Engineer: The target is FAD assembly factor SdhE from Hyphomicrobiales. Its site mixes leucines and phenylalanines with arginines and glutamates, so a binder has to cover greasy surface while accommodating charges of both signs.

The target sequence is: MSGAEAKNLELSERQKRVLFRSCHRGMREMDLLLGRFADAEIDKLSERELDDYERLLEAPDRDVFSWFTGEAATPCLYDTPLLRKIRAFHSHAGPIHT

The starting minibinder is: DEEEIRERIREWDAFYHRSKPFFKSGDPEFAALGRRHKRLFRELVAIFKKYKRSSDKERVLRELDRLMERMDRNIEDFLRVLFRKQAQ

This is the structural model for those sequences.
Amino acid sequence: MSGAEAKNLELSERQKRVLFRSCHRGMREMDLLLGRFADAEIDKLSERELDDYERLLEAPDRDVFSWFTGEAATPCLYDTPLLRKIRAFHSHAGPIHT
Amino acid sequence: DEEEIRERIREWDAFYHRSKPFFKSGDPEFAALGRRHKRLFRELVAIFKKYKRSSDKERVLRELDRLMERMDRNIEDFLRVLFRKQAQ
């Protein structure tokens, strides 16, 4: 069993559920936005961060994406350190190609 | 699995319309990503036409998988540009 597989087997049921939901959205950009982050970070999130994440997962994808793009203001309830971690994760991804 | 490819075409077009304000903003990085989107859209339509004509459906589906990886990369690059510009 590889180290990555052993680590996945150690995820809690809550963490597994959040990971699954992050990868199975209704918009591909949301799959990538949340799913890539969760793949990399789910095992490092605190209980409070998971609370905020679960709340974010309940919001409609179009609303959430509009908060990330800045087309709509992020409501206070969703404007959390977790949201800022997700933004930071994607801003540090590898080189941009055109 | 003709309907699956039609759904991919619809989803790719929907991403463009959701992101159009950025592609048309005058920012050169977003403009380049919009041009990549249009190129990938043409390739996706071409694969759909090829799928309908081909006797080797599995080969065309493998070509589609590779194209979908490039489509995902375009979205990831869009997200990266977006968040870097929001950081300052």

Analyst: The binder meets the site with its first and third helices. All structures and binding changes here are computed, and none is confirmed by measurement.

Engineer: Is there any binding benefit from changing the binder's R to K at position 80 and L to E at position 82?

Analyst: No predicted benefit, no harm. In the third helix, R80 hydrogen-bonds to the backbone of the target's G94, while K80 only rests against nearby A93. E82 keeps the leucine's contact with the target's T69 but brings a negative charge near its E71. Both changes seem tolerated, and neither is kept.

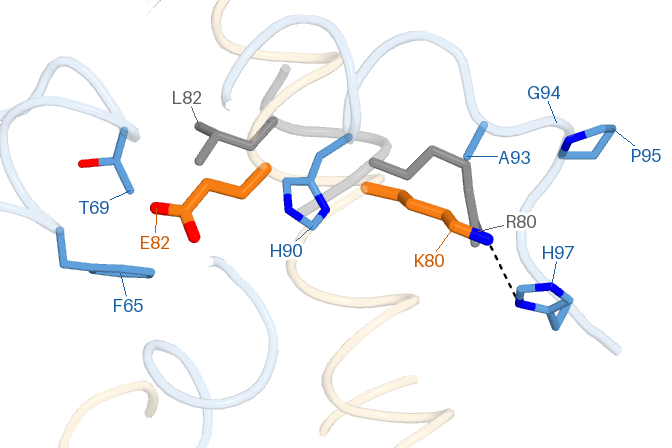
R to K at position 80 and L to E at position 82 near the target's A93, G94 and T69, with old side chains gray, new ones orange and target residues blue. Throughout, dashed lines are the polar contacts of just the one model drawn; the text follows the consensus of the predictions, so the two can differ.

Engineer: Label the mutant with R to S at position 36 and R to I at position 80 as gain, loss or neutral.

Analyst: Neutral, in the prediction. The binder's R36, in the second helix, only grazes the target's T98, and serine makes no lasting contact. I80 touches the target's A93 without bonding to G94, so that hydrogen bond again looks dispensable. The best design so far is unchanged.

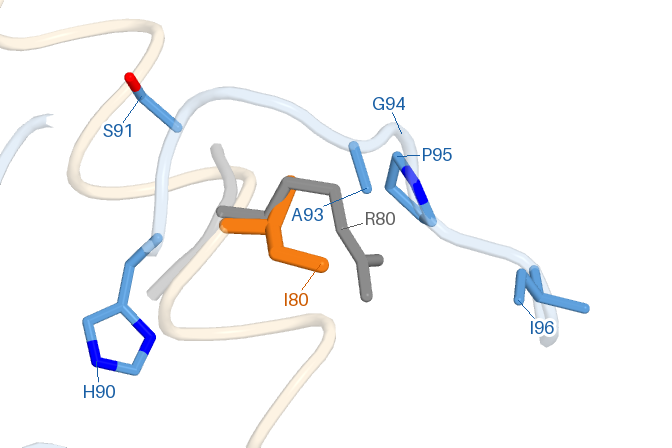
R to I at position 80 beside the target's A93 and G94.

Engineer: With D to M at position 72 and R to L at position 80, how does the mutant compare with the best design so far?

Analyst: It is predicted to bind far worse, so both are dropped. In the third helix, D72 forms a salt bridge with the target's R28. Methionine still touches R28 and L32 but offers no countercharge. L80 hardly reaches the target's H90, A93 and G94. Since other replacements at 80 are tolerated, I suspect the lost bridge, though this pair doesn't isolate it.

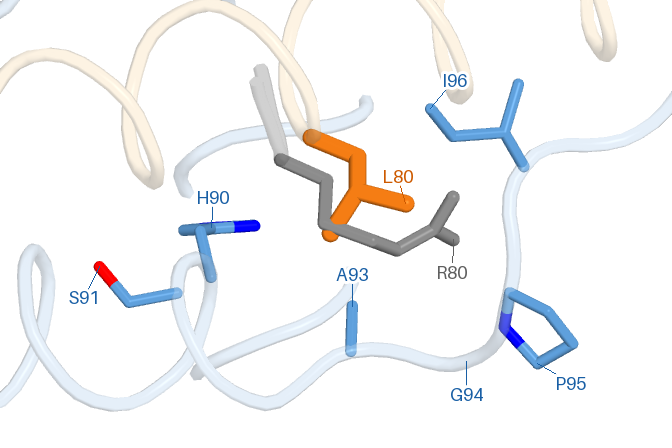
R to L at position 80 near the target's H90, A93 and G94.

Engineer: Predict how P to R at position 21 and L to I at position 82 affect complex formation.

Analyst: It is predicted to be favoured, and this becomes the best design so far. P21, in the first helix, has no stable contact, whereas arginine reaches the target's E71 and forms a salt bridge. I82 sits against the target's T69 as leucine does. The bridge could help, as could removing a proline from a helix, but the two mutations share the credit.

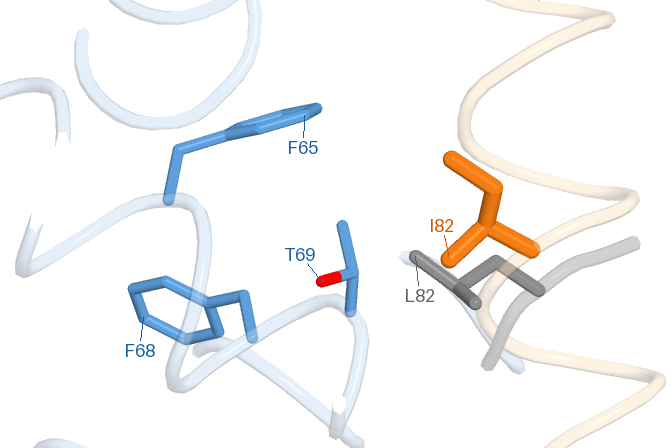
L to I at position 82 beside the target's F65, F68 and T69.

Engineer: Any benefit from W to Y at position 12 and S to G at position 55?

Analyst: Yes, a predicted benefit, and both carry forward. Either aromatic ring at 12, in the first helix, only brushes the target's R28, and loop position 55 makes no steady contact before or after. Elsewhere, the binder's E76 gains contact with the target's L32, and its E11 is no longer close to the like-charged target D31. The mutated residues' own contacts don't explain the gain.

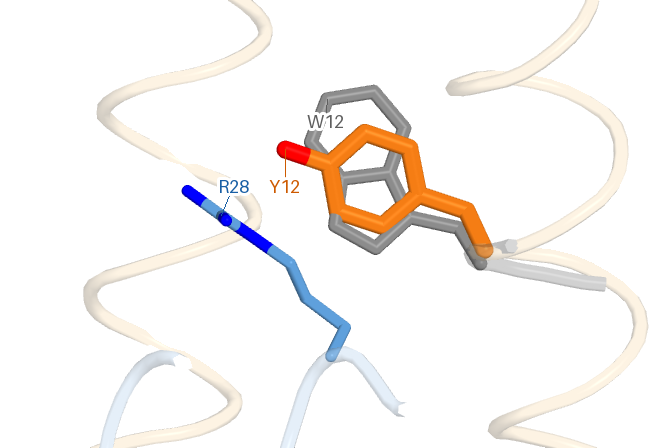
W to Y at position 12 beside the target's R28.

Engineer: Gain, loss or neutral for E to A at position 11 and I to L at position 82?

Analyst: Predicted neutral, so neither is adopted. E11, in the first helix, lies against the target's M27 and R28 and hydrogen-bonds to the R28 backbone, but it is also near the negative E29. Alanine gives up most of that contact along with the repulsion, which may even out. L82 still meets the target's T69.

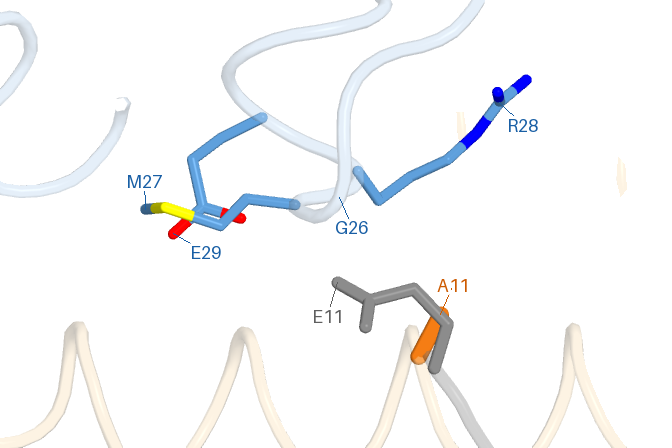
E to A at position 11 near the target's M27, R28 and E29.

Engineer: Tell me whether the mutant with F to E at position 83 and Q to Y at position 86 holds the target more or less tightly than the best design so far.

Analyst: Neither; predicted binding looks about equal. F83, late in the third helix, nestles among the target's L33, F68, R87, H90 and S91. Glutamate loses L33 and H90 but forms a salt bridge with R87, perhaps in compensation. Y86 gives up the glutamine's hydrogen bonds to the target's F68 and T69 backbone and only skims the surface. F83 and Q86 stay.

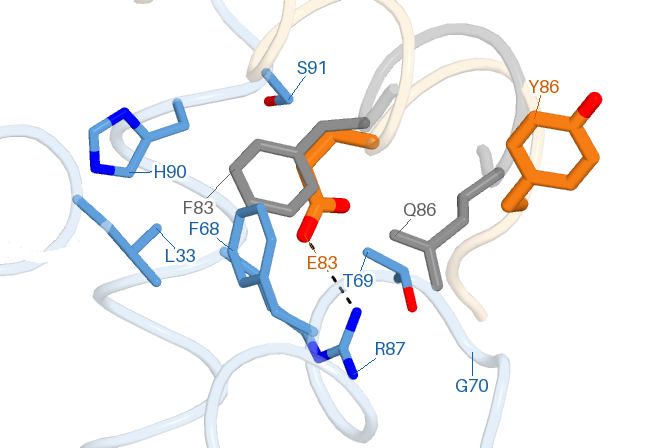
F to E at position 83 and Q to Y at position 86 near the target's F68, T69 and R87.

Engineer: What happens to complex formation with E to L at position 11 and L to F at position 79?

Analyst: It is predicted to be favoured, giving a new best design so far. L11 sheds the charge near the target's E29 and only lightly touches G26 and R28. In the third helix, L79 contacts the target's L32, L33 and F65, and phenylalanine trades L32 for E29. The binder's R18 and F78 also come against F65. The larger ring plausibly suits this hydrophobic patch, though L11 may contribute.

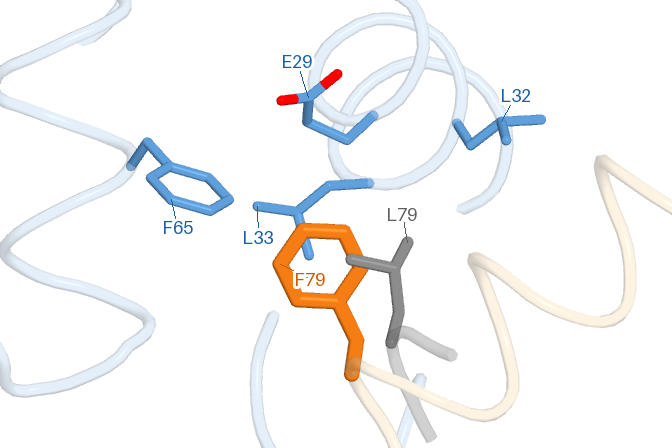
L to F at position 79 among the target's E29, L32, L33 and F65.

Engineer: Does binding benefit from R to V at position 8 and Q to L at position 86?

Analyst: No, the pair is a predicted liability and is discarded. R8, in the first helix, lies against the target's R28 despite their like charges, and valine loses that contact. L86 touches the target's G70, but its side chain cannot hydrogen-bond to the F68 backbone as glutamine does. The binder's R18 also leaves the target's F65. Any of these losses could matter.

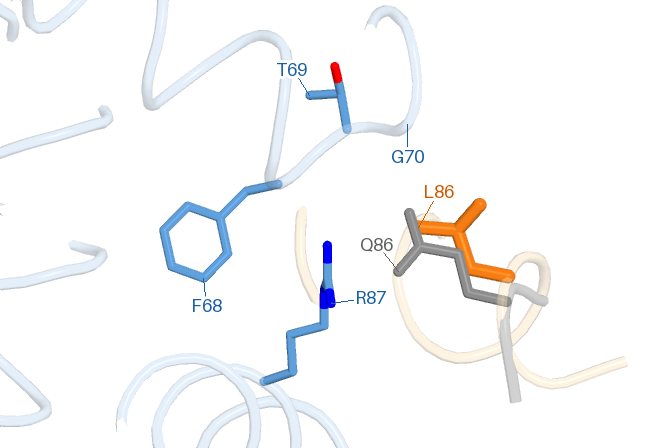
Q to L at position 86 near the target's F68, T69 and G70.

Engineer: How would you label R to Q at position 8 with I to N at position 75?

Analyst: A large predicted loss, so neither is kept. Q8 also loses the target's R28. I75, in the third helix, rests on the target's E29 and L32, while asparagine keeps only L32, setting a polar amide against a greasy side chain. That mismatch is a plausible cost, alongside the change at 8. The salt bridge from the binder's R21 to the target's E71 disappears too.

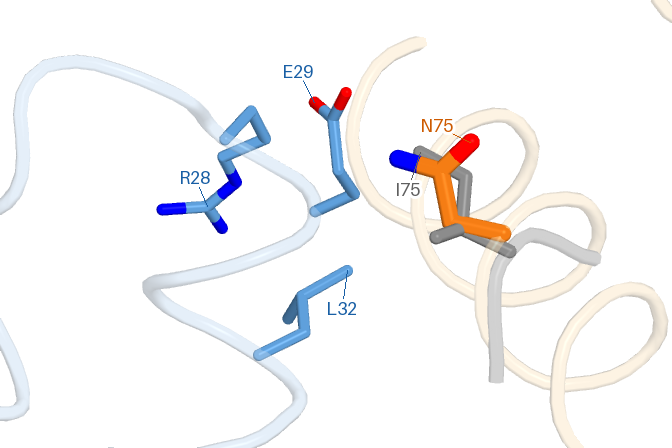
I to N at position 75 beside the target's R28, E29 and L32.

Engineer: Is binding stronger or weaker with F to M at position 15 and R to F at position 18?

Analyst: Much weaker, by prediction, and both are set aside. In the first helix, M15 keeps the phenylalanine's contact with the target's E29 and adds a backbone hydrogen bond. F18 retains the arginine's contacts with the target's M27 and F65 and ends its repulsion with R62, but forfeits the salt bridge to E29. Leaving that acid unpaired among nonpolar groups may be costly, though losing the ring at 15 could also hurt.

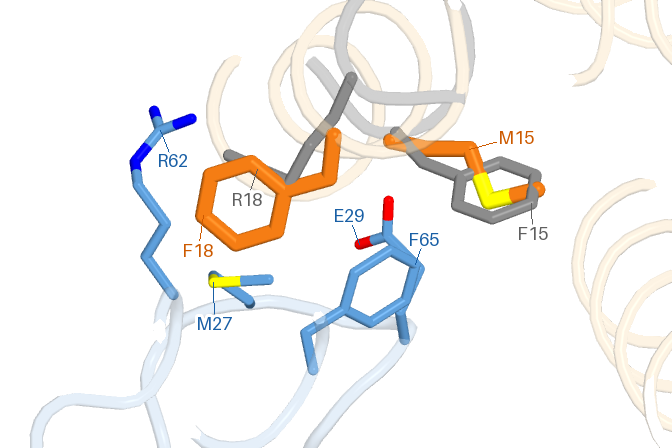
R to F at position 18 and F to M at position 15 near the target's M27, E29, R62 and F65.

Engineer: Predict the effect of R to N at position 21 and R to T at position 73 on complex formation.

Analyst: They are predicted to leave it unaffected, and both arginines stay. N21 scarcely reaches the target's E71 and loses the salt bridge. T73, in the third helix, loses the arginine's contact with the target's H97. Neither interaction looks essential, which weakens the bridge as an explanation for the earlier gain.

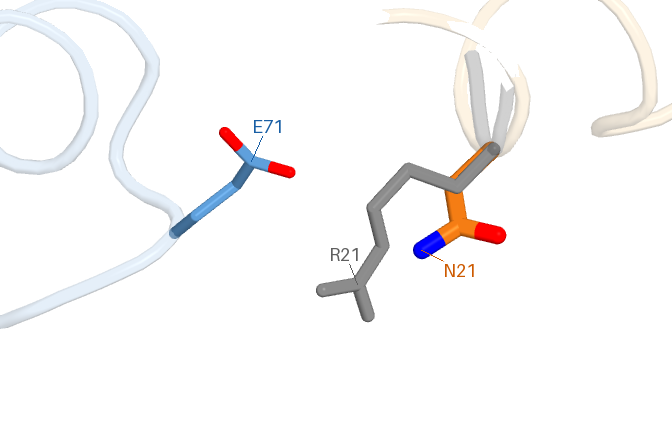
R to N at position 21 beside the target's E71.

Engineer: Any benefit from F to L at position 22 and F to V at position 79?

Analyst: None. The pair is a predicted liability and isn't kept. F22, in the first helix, covers the target's T69 and E71, where leucine makes no lasting contact. V79 keeps the target's L33 but loses E29 and F65. Both replacements are hydrophobic, so the likely problem is reduced size and reach at one or both positions.

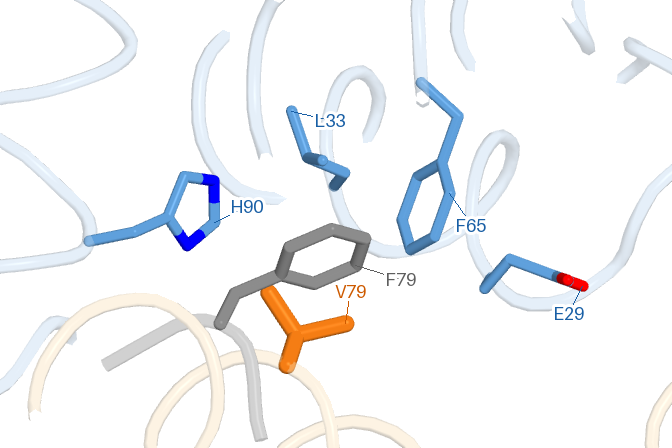
F to V at position 79 near the target's E29, L33 and F65.

Engineer: Label L to Y at position 11 with F to K at position 79: gain, loss or neutral?

Analyst: A large predicted loss, and the mutant is dropped. No reliable bound arrangement emerges, so its contacts are unknown. L11 is marginal to the interface, whereas F79 sits against the target's L33 and F65. Putting a charge on that greasy patch is the likelier cause, but that is an inference.

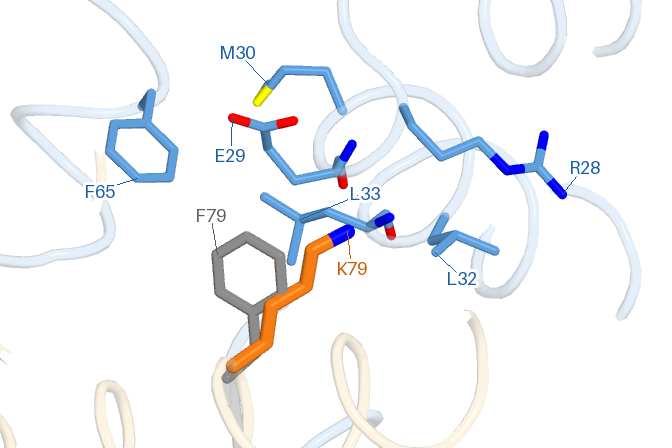
F to K at position 79, laid onto the earlier design's pose, near the target's E29, L33 and F65.

Engineer: How well does the mutant with F to H at position 22 and F to D at position 83 bind, next to the best design so far?

Analyst: Worse, as modelled, so both phenylalanines remain. H22 keeps the target's E71 but loses T69. D83 swaps the ring's contacts with the target's L33, F68, R87 and H90 for a hydrogen bond to S91. Unlike the longer glutamate, it makes no bridge to R87, which may explain the different result, although H22 could be responsible.

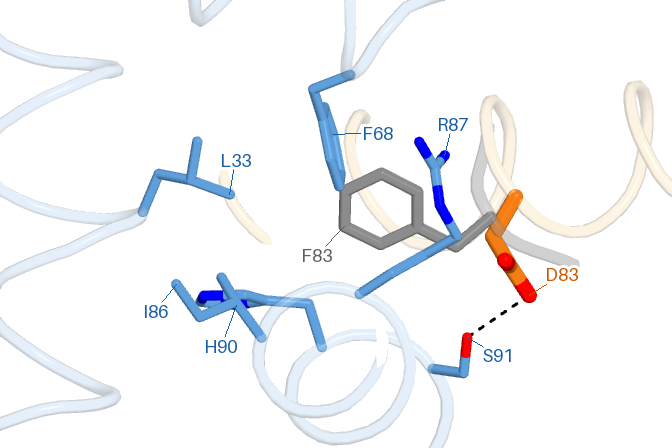
F to D at position 83 near the target's L33, F68, R87, H90 and S91.

Engineer: What do you predict for complex formation with S to V at position 19 and R to V at position 21?

Analyst: It is predicted to be unaffected, so neither is adopted. In the first helix, V19 settles against the target's F65, which serine only grazes, but the binder's F78 loses its own contact there. V21 gives up the salt bridge to the target's E71, which again seems optional.

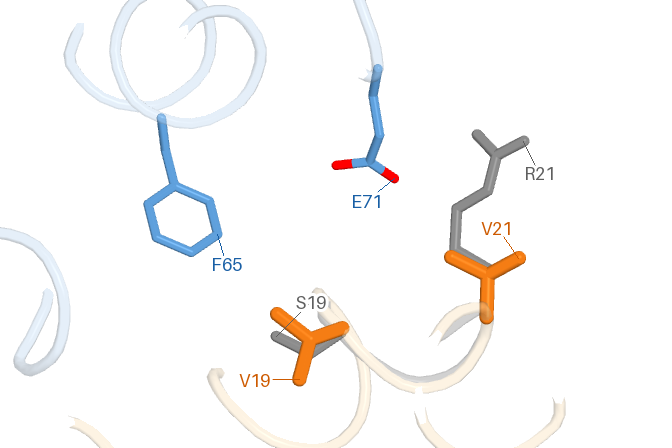
R to V at position 21 and S to V at position 19 near the target's E71 and F65.

Engineer: Which design comes out best overall?

Analyst: The one combining L11, Y12, R21, G55, F79 and I82. It is predicted to bind far better than the start, with a confidently modelled interface.

Its sequence is: DEEEIRERIRLYDAFYHRSKRFFKSGDPEFAALGRRHKRLFRELVAIFKKYKRSGDKERVLRELDRLMERMDRNIEDFFRVIFRKQAQ

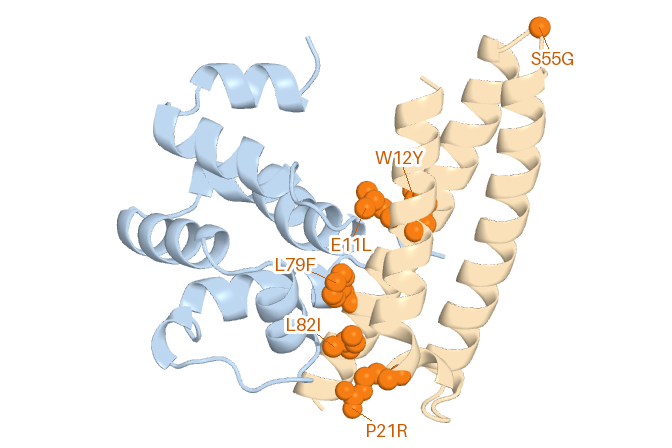
The whole final complex, with the target pale blue, the binder pale orange and side chains that differ from the start as orange spheres.

Engineer: So what does this target want from a binder?

Analyst: The predictions favor a hydrophobic centre with well-placed charges around it, though paired mutations leave individual roles uncertain. That means a large nonpolar side chain at binder position 79 against the target's L33 and F65, isoleucine at 75 against L32, and phenylalanines at 15 and 22 against E29 and T69. Position 83 suits phenylalanine, although a glutamate reaching the target's R87 is tolerated alongside Y86.

Among the charges, they favor an acid at 72 for the target's R28, arginine at 18 for its E29, and keeping R8. Binder positions 21, 73, 80 and 82 appear more forgiving. They disfavor shrinking or charging position 79, making 75 polar, and removing the charged partners of the target's R28 and E29.